User: The target is a cupin domain-containing protein, with this sequence: MTKPPTIDQLVDHLQLEAHPEGGFFKETWRSELTLPSSALPGHPGLRNAGTSIIYLLPAGEVSALHRVRSDELWLHQLGDPLRLELCADSDGEFEERLVGPPPQGQLQALVPAGWWQTATPTEGPAGYSLVGCLVVPGFDFEDFEMLPAADHRNNS

The starting minibinder is: MSEEEKKEFIERMKKYAEENGDDGKEIMEKFRKIFLPTILANAKSVEEAMERFEGFFRYKKRHR

Predicted complex (target, then binder):
Amino acid sequence: MTKPPTIDQLVDHLQLEAHPEGGFFKETWRSELTLPSSALPGHPGLRNAGTSIIYLLPAGEVSALHRVRSDELWLHQLGDPLRLELCADSDGEFEERLVGPPPQGQLQALVPAGWWQTATPTEGPAGYSLVGCLVVPGFDFEDFEMLPAADHRNNS
Amino acid sequence: MSEEEKKEFIERMKKYAEENGDDGKEIMEKFRKIFLPTILANAKSVEEAMERFEGFFRYKKRHR
């Protein structure tokens, strides 16, 4: 294909839905293997061993600042490179990873469990970034924490 | 969003939850706890906010 698929084509083809953090997603895998709470001291309950989503982030949109209790691996799939920012502290000095094709980007980037993360696509011909996100142990919204934009944060 | 738009979003979110099953209020309360402050701060329109709420709502329905 000499031109990348459009956002509308991807949303329709992959059956994507709006994500509360921004962008669009679909869960593509959830392990049937489950881990009991006793094996997961950092989690409040039982979790699937792992989950994955496909995640589409259009130009001009943001994956809002958030964290999860599990490791999260961002995997470049298609489109423009994605700028991922991460930090152990929500108000610390964020590190950047460019998730995208070599040599300019890295194909994979890990966000350690409990670290804050946010992402935007870089400017490019596709007008979006498409990534996989693998979460281990598996994703549950009970583990998900989000912060409002800096000018609306309640942490004075 | 303006204060009027925030009020409109909250009303539409409540109506959607009431219309979409006996568990709609529970699902809406989870959304309120996790996402509402951020959505109110960051969404650019009532339509954007509703899309994010409905996406969450449908996800919770599938994973109950």

Reply: All the structures and binding outcomes here come from computation, and none is a measurement.

User: True or false: Tyr59→Ile would cost the binder some of its binding.

Reply: True, and the predicted loss is large. Tyr59, in the binder's third helix, lies against the target's Phe25 and Phe141 and hydrogen-bonds to its Glu27 and Arg30. With isoleucine, the binder has no reliable placement on the target. Isoleucine is hydrophobic but has neither a ring nor a hydroxyl, so it probably cannot serve this partly aromatic, partly charged patch.

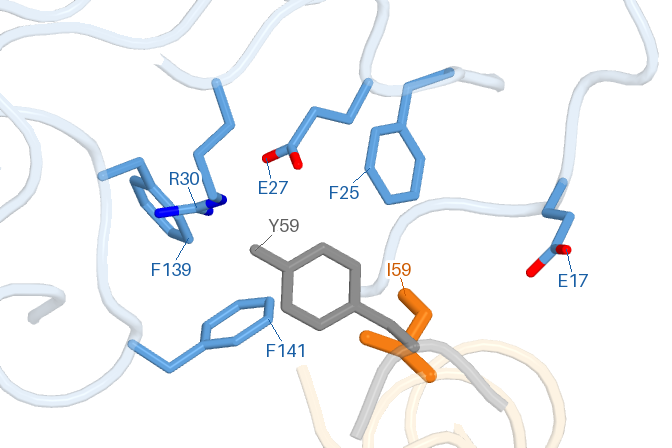
Tyr59→Ile near target Phe25, Glu27, Arg30 and Phe141, with the old side chain gray, the new one orange and target residues blue. The close-ups each come from a single predicted structure, whose polar contacts are dashed; only those that persist from model to model count as bonds in the text.

User: Do Ala41→Gln and Gly55→Tyr together compromise recognition of the target?

Reply: Yes, predicted binding is weaker. Ala41, in the binder's second helix, only grazes target Pro148, and Gly55, in the third, grazes target Glu17 and Ala18. Once both are enlarged, the bound arrangement becomes uncertain. Crowding is plausible, but this candidate cannot show which mutation is responsible.

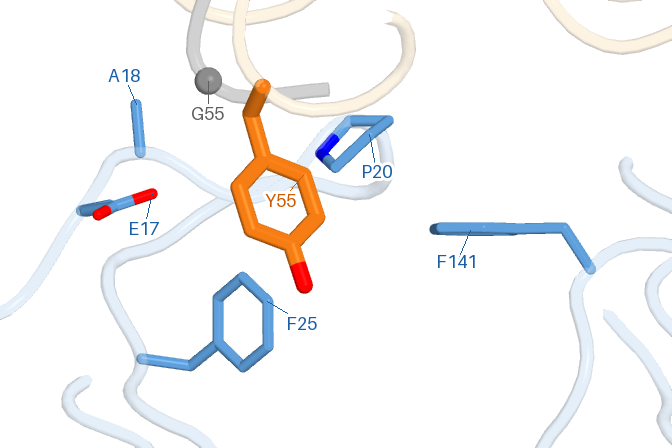
Gly55→Tyr, with target residues including Glu17, Ala18 and Pro20.

User: Imagine the starting design with only Gly55→Lys. How would its affinity compare?

Reply: Its predicted affinity is much lower. Glycine lets the helix pass close to target Glu17 and Ala18. Lysine might seem a good partner for that glutamate, yet no dependable complex emerges, which suggests there is little room for a long side chain. The starting design remains the best so far.

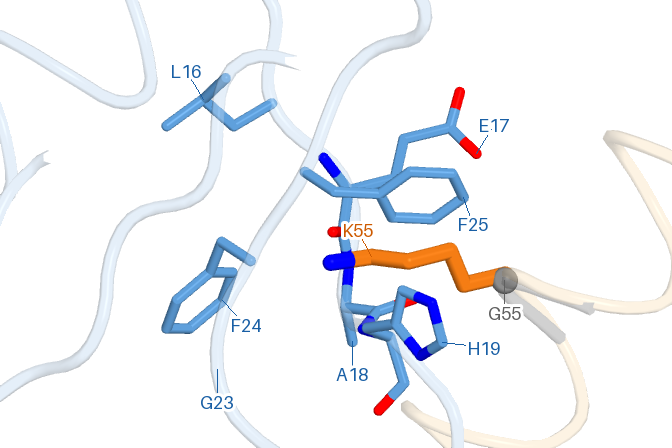
Gly55→Lys laid onto the earlier design's pose, beside target Glu17, Ala18, His19 and Phe25.

User: In which direction does Ile39→Val push binding?

Reply: Upward, in the prediction. This second-helix residue makes only glancing contact with target Pro20, before and after. Valine keeps the branched, hydrophobic character with one carbon fewer, which might ease local packing, but the contacts do not explain the gain. This candidate becomes the best design so far, and Val39 carries forward.

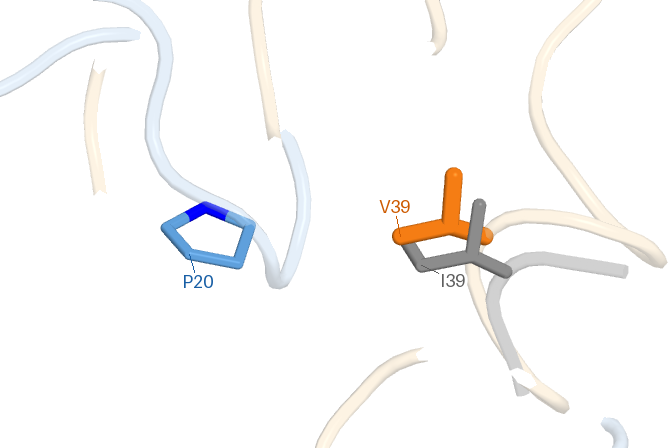
Ile39→Val beside target Pro20.

User: Does Arg52→Trp bring about stronger binding than that of the Val39 design?

Reply: No, modelled binding weakens sharply. Arg52, in the binder's third helix, rests against Pro20 in a target loop and hydrogen-bonds to its backbone. The tryptophan candidate has no well-defined binding position. Aromatic rings often suit proline, but this rigid one probably cannot reproduce arginine's reach to the backbone.

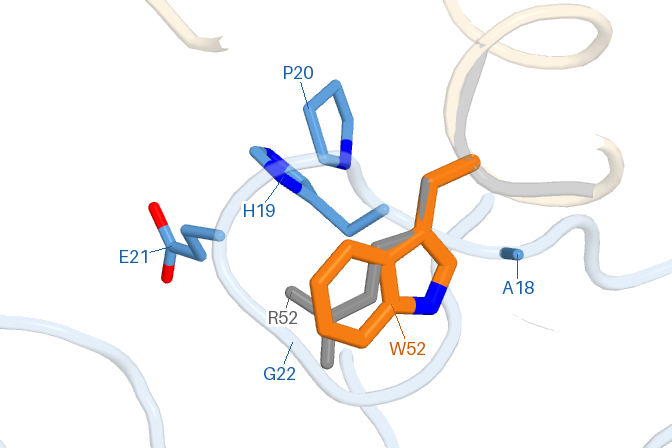
Arg52→Trp superimposed on the earlier design's pose, with target residues Ala18 through Gly22.

User: True or false: Glu51→Gly with Arg52→Val would sacrifice some binding.

Reply: True, much of it is predicted to go. Binder Glu51 only brushes target Ala18, whereas Arg52 holds target Pro20, and after the mutations their contacts cannot be assigned with confidence. Valine's side chain cannot form a hydrogen bond, and glycine tends to loosen a helix, so either could contribute.

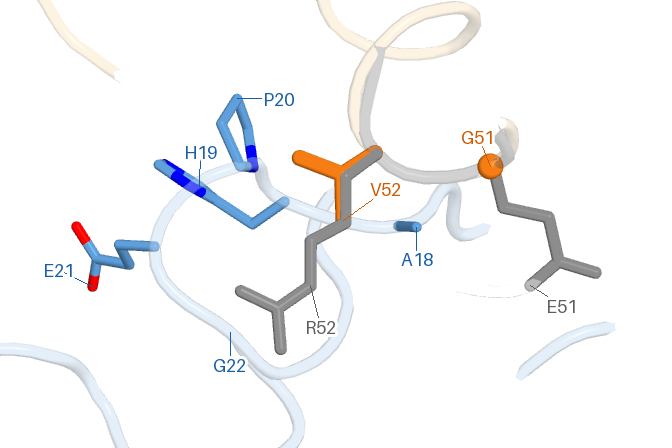
Arg52→Val and Glu51→Gly laid onto the earlier design's pose, near target Ala18, His19 and Pro20.

User: Does Tyr59→Leu compromise recognition of the target?

Reply: Yes, severely, according to the prediction. Leucine generally suits a helix better than isoleucine, yet it too leaves the complex unresolved. It cannot replace tyrosine's hydrogen bonds to target Glu27 and Arg30, and hydrophobicity alone appears insufficient beside target Phe25 and Phe141.

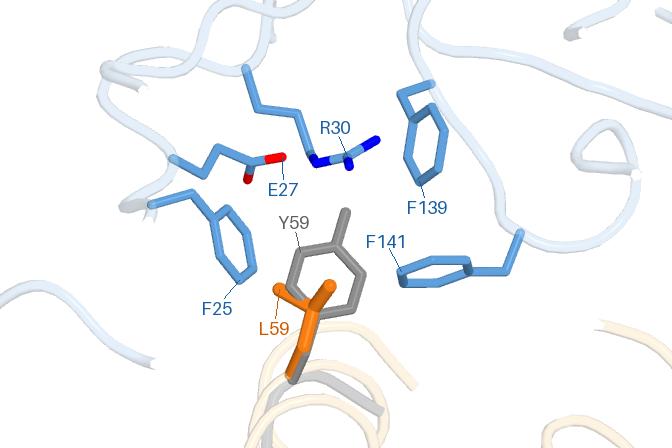
Tyr59→Leu among target Phe25, Glu27, Arg30, Phe139 and Phe141.

User: Imagine a candidate that differs from the best design so far only by Arg52→Met. How would its affinity compare?

Reply: Computed affinity is far lower. Methionine is long and flexible like arginine and could in principle cover target Pro20, but no trustworthy placement results. That points to arginine's charged, hydrogen-bonding tip, which engages the target backbone, as the likely missing feature.

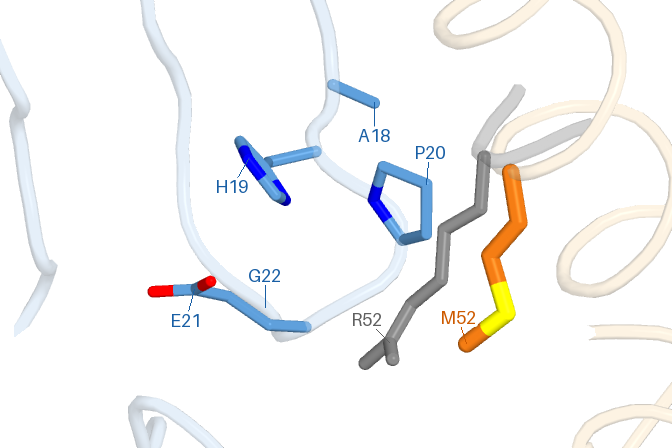
Arg52→Met beside target His19, Pro20 and Glu21.

User: Which way do Ile34→Val and Arg52→His together push binding?

Reply: Steeply downward, as modelled. Ile34, in the binder's second helix, sits against target Phe141 and Phe144, and valine offers those rings less surface. Histidine can donate a hydrogen bond but may be too short to reach the backbone of target Pro20. The new contacts are uncertain, and the two effects cannot be separated.

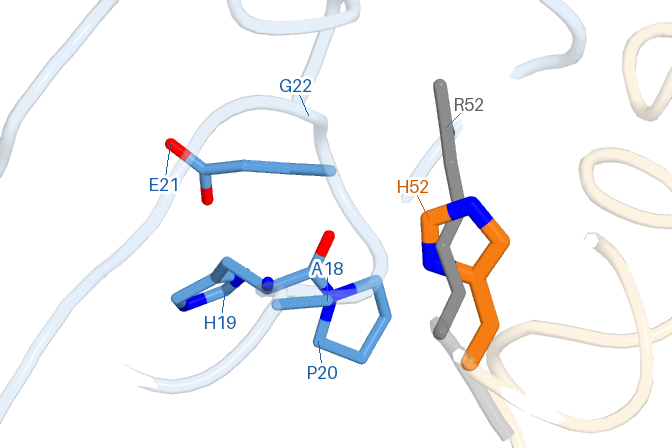
Arg52→His facing the target stretch from Ala18 to Gly22.

User: Does Phe31→Ala give stronger binding than the best design so far?

Reply: No, binding is expected to be much weaker. Phe31, in the binder's second helix, only skims target Pro20, yet with alanine there is no convincing bound arrangement. So light a contact does not explain the loss. The ring may support the binder's own core and hold neighboring interface residues in place.

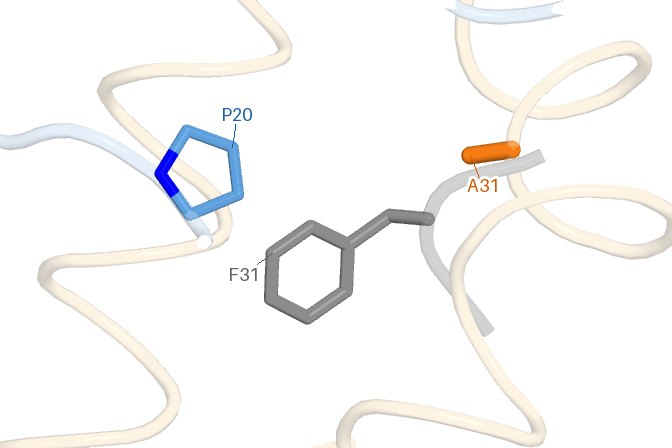
Phe31→Ala next to target Pro20.

User: True or false: Tyr59→Gln would cost the binder some of its binding.

Reply: True, by a wide predicted margin. Glutamine could in principle hydrogen-bond to target Glu27 and Arg30, as tyrosine does, but the candidate cannot be placed reliably. It is shorter and has no ring to lay against target Phe25 and Phe141, so polarity alone also seems inadequate.

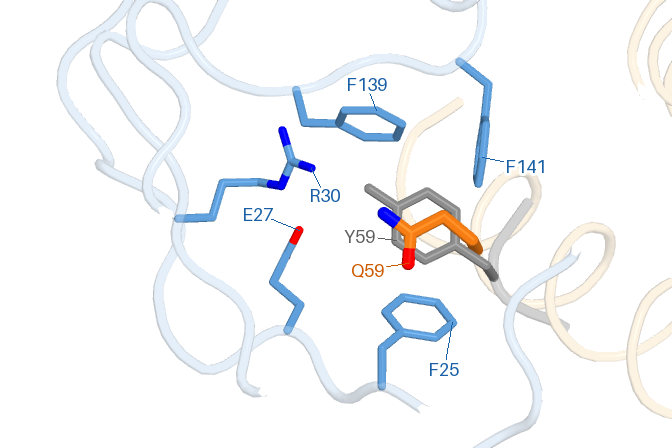
Tyr59→Gln with target Phe25, Glu27, Arg30 and Phe141.

User: Do Lys30→Gln and Tyr59→Ala, both on the binder, compromise recognition?

Reply: Yes, predicted binding falls. Ala59 loses the hydrogen bonds and keeps only faint contact with target Phe25 and Phe141. Binder Gln30 stays peripheral, brushing target Glu142 as the lysine does, and now Phe141 too. Elsewhere, binder Lys60 settles against target Phe141, and binder His63 gains a hydrogen bond to target Arg30. These contacts may explain why the loss is milder than with the earlier Tyr59 replacements, though neither mutation can be credited alone.

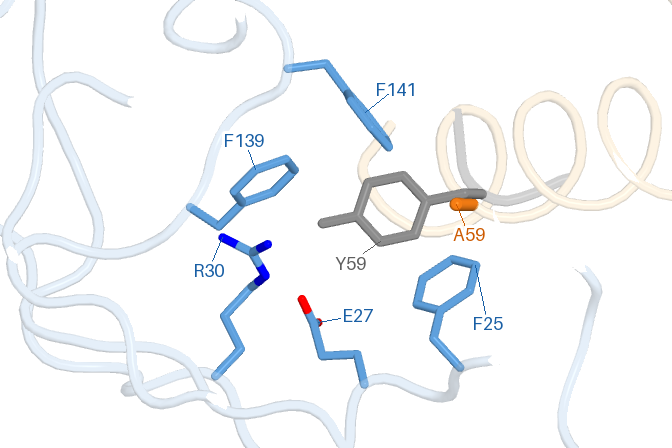
Tyr59→Ala opposite target Phe25, Glu27, Arg30 and Phe141.

User: Imagine Arg52→Val as the only mutation in the best design so far. How would affinity compare?

Reply: It is predicted to be far lower. The short, nonpolar valine cannot make arginine's hydrogen bond to target Pro20, and the binding position is again uncertain. This mutation is therefore enough for a large loss without Glu51→Gly, although that does not show the glycine to be harmless.

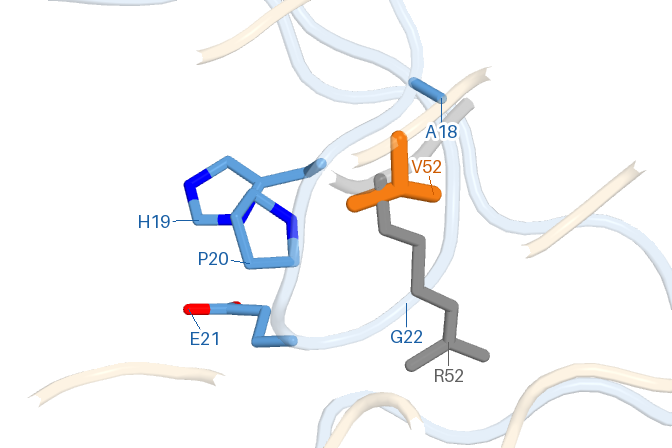
Arg52→Val near target Ala18, His19 and Pro20.

User: In which direction does Asn42→Phe push binding?

Reply: Far downward, in the prediction. Asn42, in the binder's second helix, lightly meets target Val62 and Ala64. Those nonpolar loop residues might seem to invite phenylalanine, but no credible complex is obtained. The ring may be too large for this edge of the site, though the contacts leave the cause open.

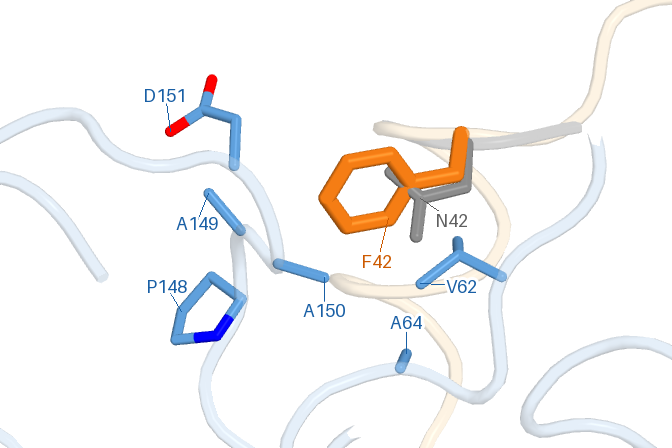
Asn42→Phe overlaid on the earlier design's pose, with target Val62, Ala64 and Pro148.

User: Do Asn42→Ala and His63→Gln together bring about stronger binding?

Reply: No, computed binding drops greatly. Binder Ala42 has no lasting contact with the target. His63, near the end of the binder's third helix, hydrogen-bonds to target Glu27 and leans on target Arg30. Glutamine loses that bond and only skims the target's Arg30, Phe139 and Asp140. Binder Tyr59 gains contact with target Phe139, without making up the difference. Losing the histidine is a plausible cause, but neither mutation is tested alone.

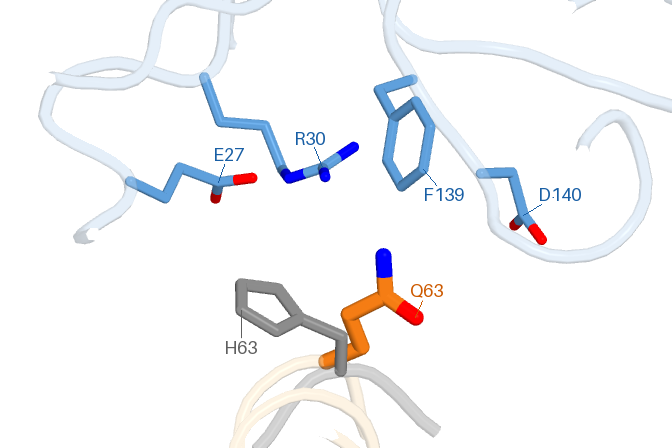
His63→Gln with target Glu27, Arg30, Phe139 and Asp140.

User: True or false: Lys60→Glu would cost the binder some of its binding.

Reply: False; it is predicted to gain binding. Either side chain at this third-helix position makes only marginal contact with target Phe141. The differences appear elsewhere: binder Lys30 now rests on target Phe141, and binder Tyr59 fits against target Glu27 and Phe139. Reversing the charge may ease repulsion in a stretch of the binder rich in lysine and arginine, letting its neighbors settle. Glu60 joins Val39 in the best design so far.

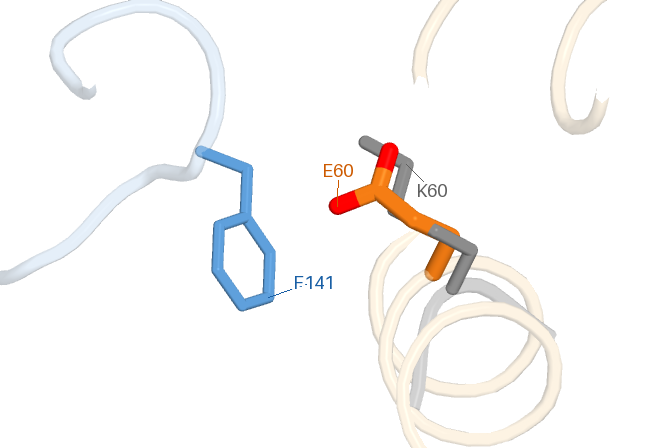
Lys60→Glu beside target Phe141.

User: Do Arg32→Asn and Phe56→Met together compromise recognition?

Reply: No, predicted recognition improves. Binder position 32, in the second helix, makes no consistent target contact with either residue. In the third helix, Met56 covers target Pro20 and Phe141, as phenylalanine does. Binder Phe31 now sits firmly against target Pro20, while binder Lys30 loses its close contact with target Phe141. Flexible methionine may allow a better fit around the proline, but the gain belongs to the pair. Both mutations carry forward.

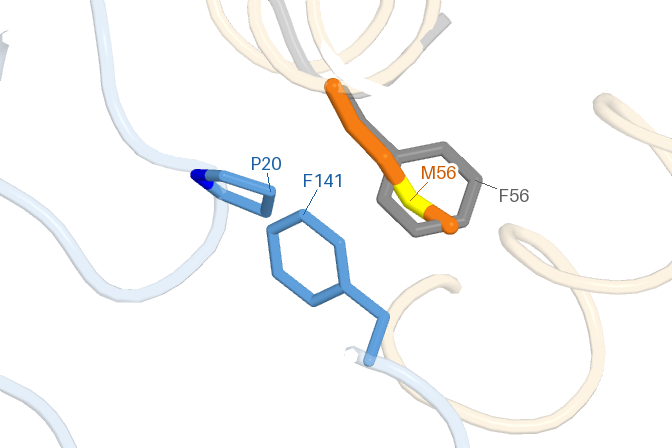
Phe56→Met with target Pro20 and Phe141.

User: Imagine that design with Tyr59→Glu as its only further mutation. How would its affinity compare?

Reply: Modelled affinity is much lower. Glutamate still contacts target Phe25, but loses tyrosine's packing against target Glu27, Phe139 and Phe141, along with the hydrogen bonds to target Glu27 and Arg30. It also brings a negative charge close to Glu27, so repulsion probably adds to the cost of losing the ring.

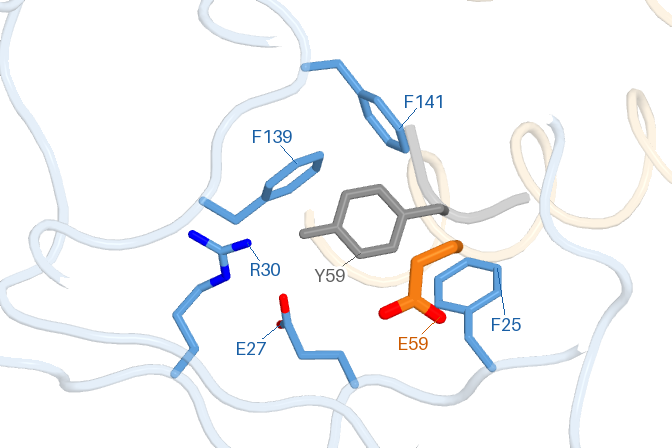
Tyr59→Glu among target Phe25, Glu27, Arg30, Phe139 and Phe141.

User: Which design is the best overall?

Reply: The one carrying Arg32→Asn, Ile39→Val, Phe56→Met and Lys60→Glu, which is predicted to bind far better than the start. Its sequence is: MSEEEKKEFIERMKKYAEENGDDGKEIMEKFNKIFLPTVLANAKSVEEAMERFEGMFRYEKRHR

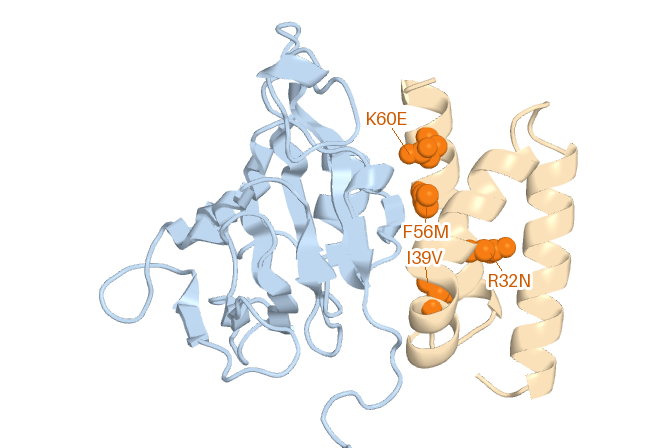
The whole final complex, with the target pale blue, the binder pale orange and side chains that differ from the start as orange spheres.

User: What does this target want from a binder?

Reply: The predictions favor a hydrophobic center with specific polar anchors. The binder's Phe31, Ile34, Phe35, Thr38 and Met56 together cover the target's Pro20, Phe141, Phe144 and Met146. Binder position 59 favors tyrosine, whose ring meets the target's phenylalanines while its hydroxyl can engage target Glu27 and Arg30. Position 52 favors arginine, which lies along target His19 and Pro20 and hydrogen-bonds to the proline's backbone. Binder His63 also engages target Glu27 and Arg30. Binder Arg58 and Arg62 form salt bridges with target Glu17, though no candidate tests them.

The predicted gains come from around those anchors: valine at binder position 39, glutamate at 60, and methionine at 56 together with asparagine at 32. The predictions argue against replacing the binder's Tyr59 or Arg52, trimming Phe31 to alanine, putting bulky side chains at Gly55 or Asn42, and combining Asn42→Ala with His63→Gln.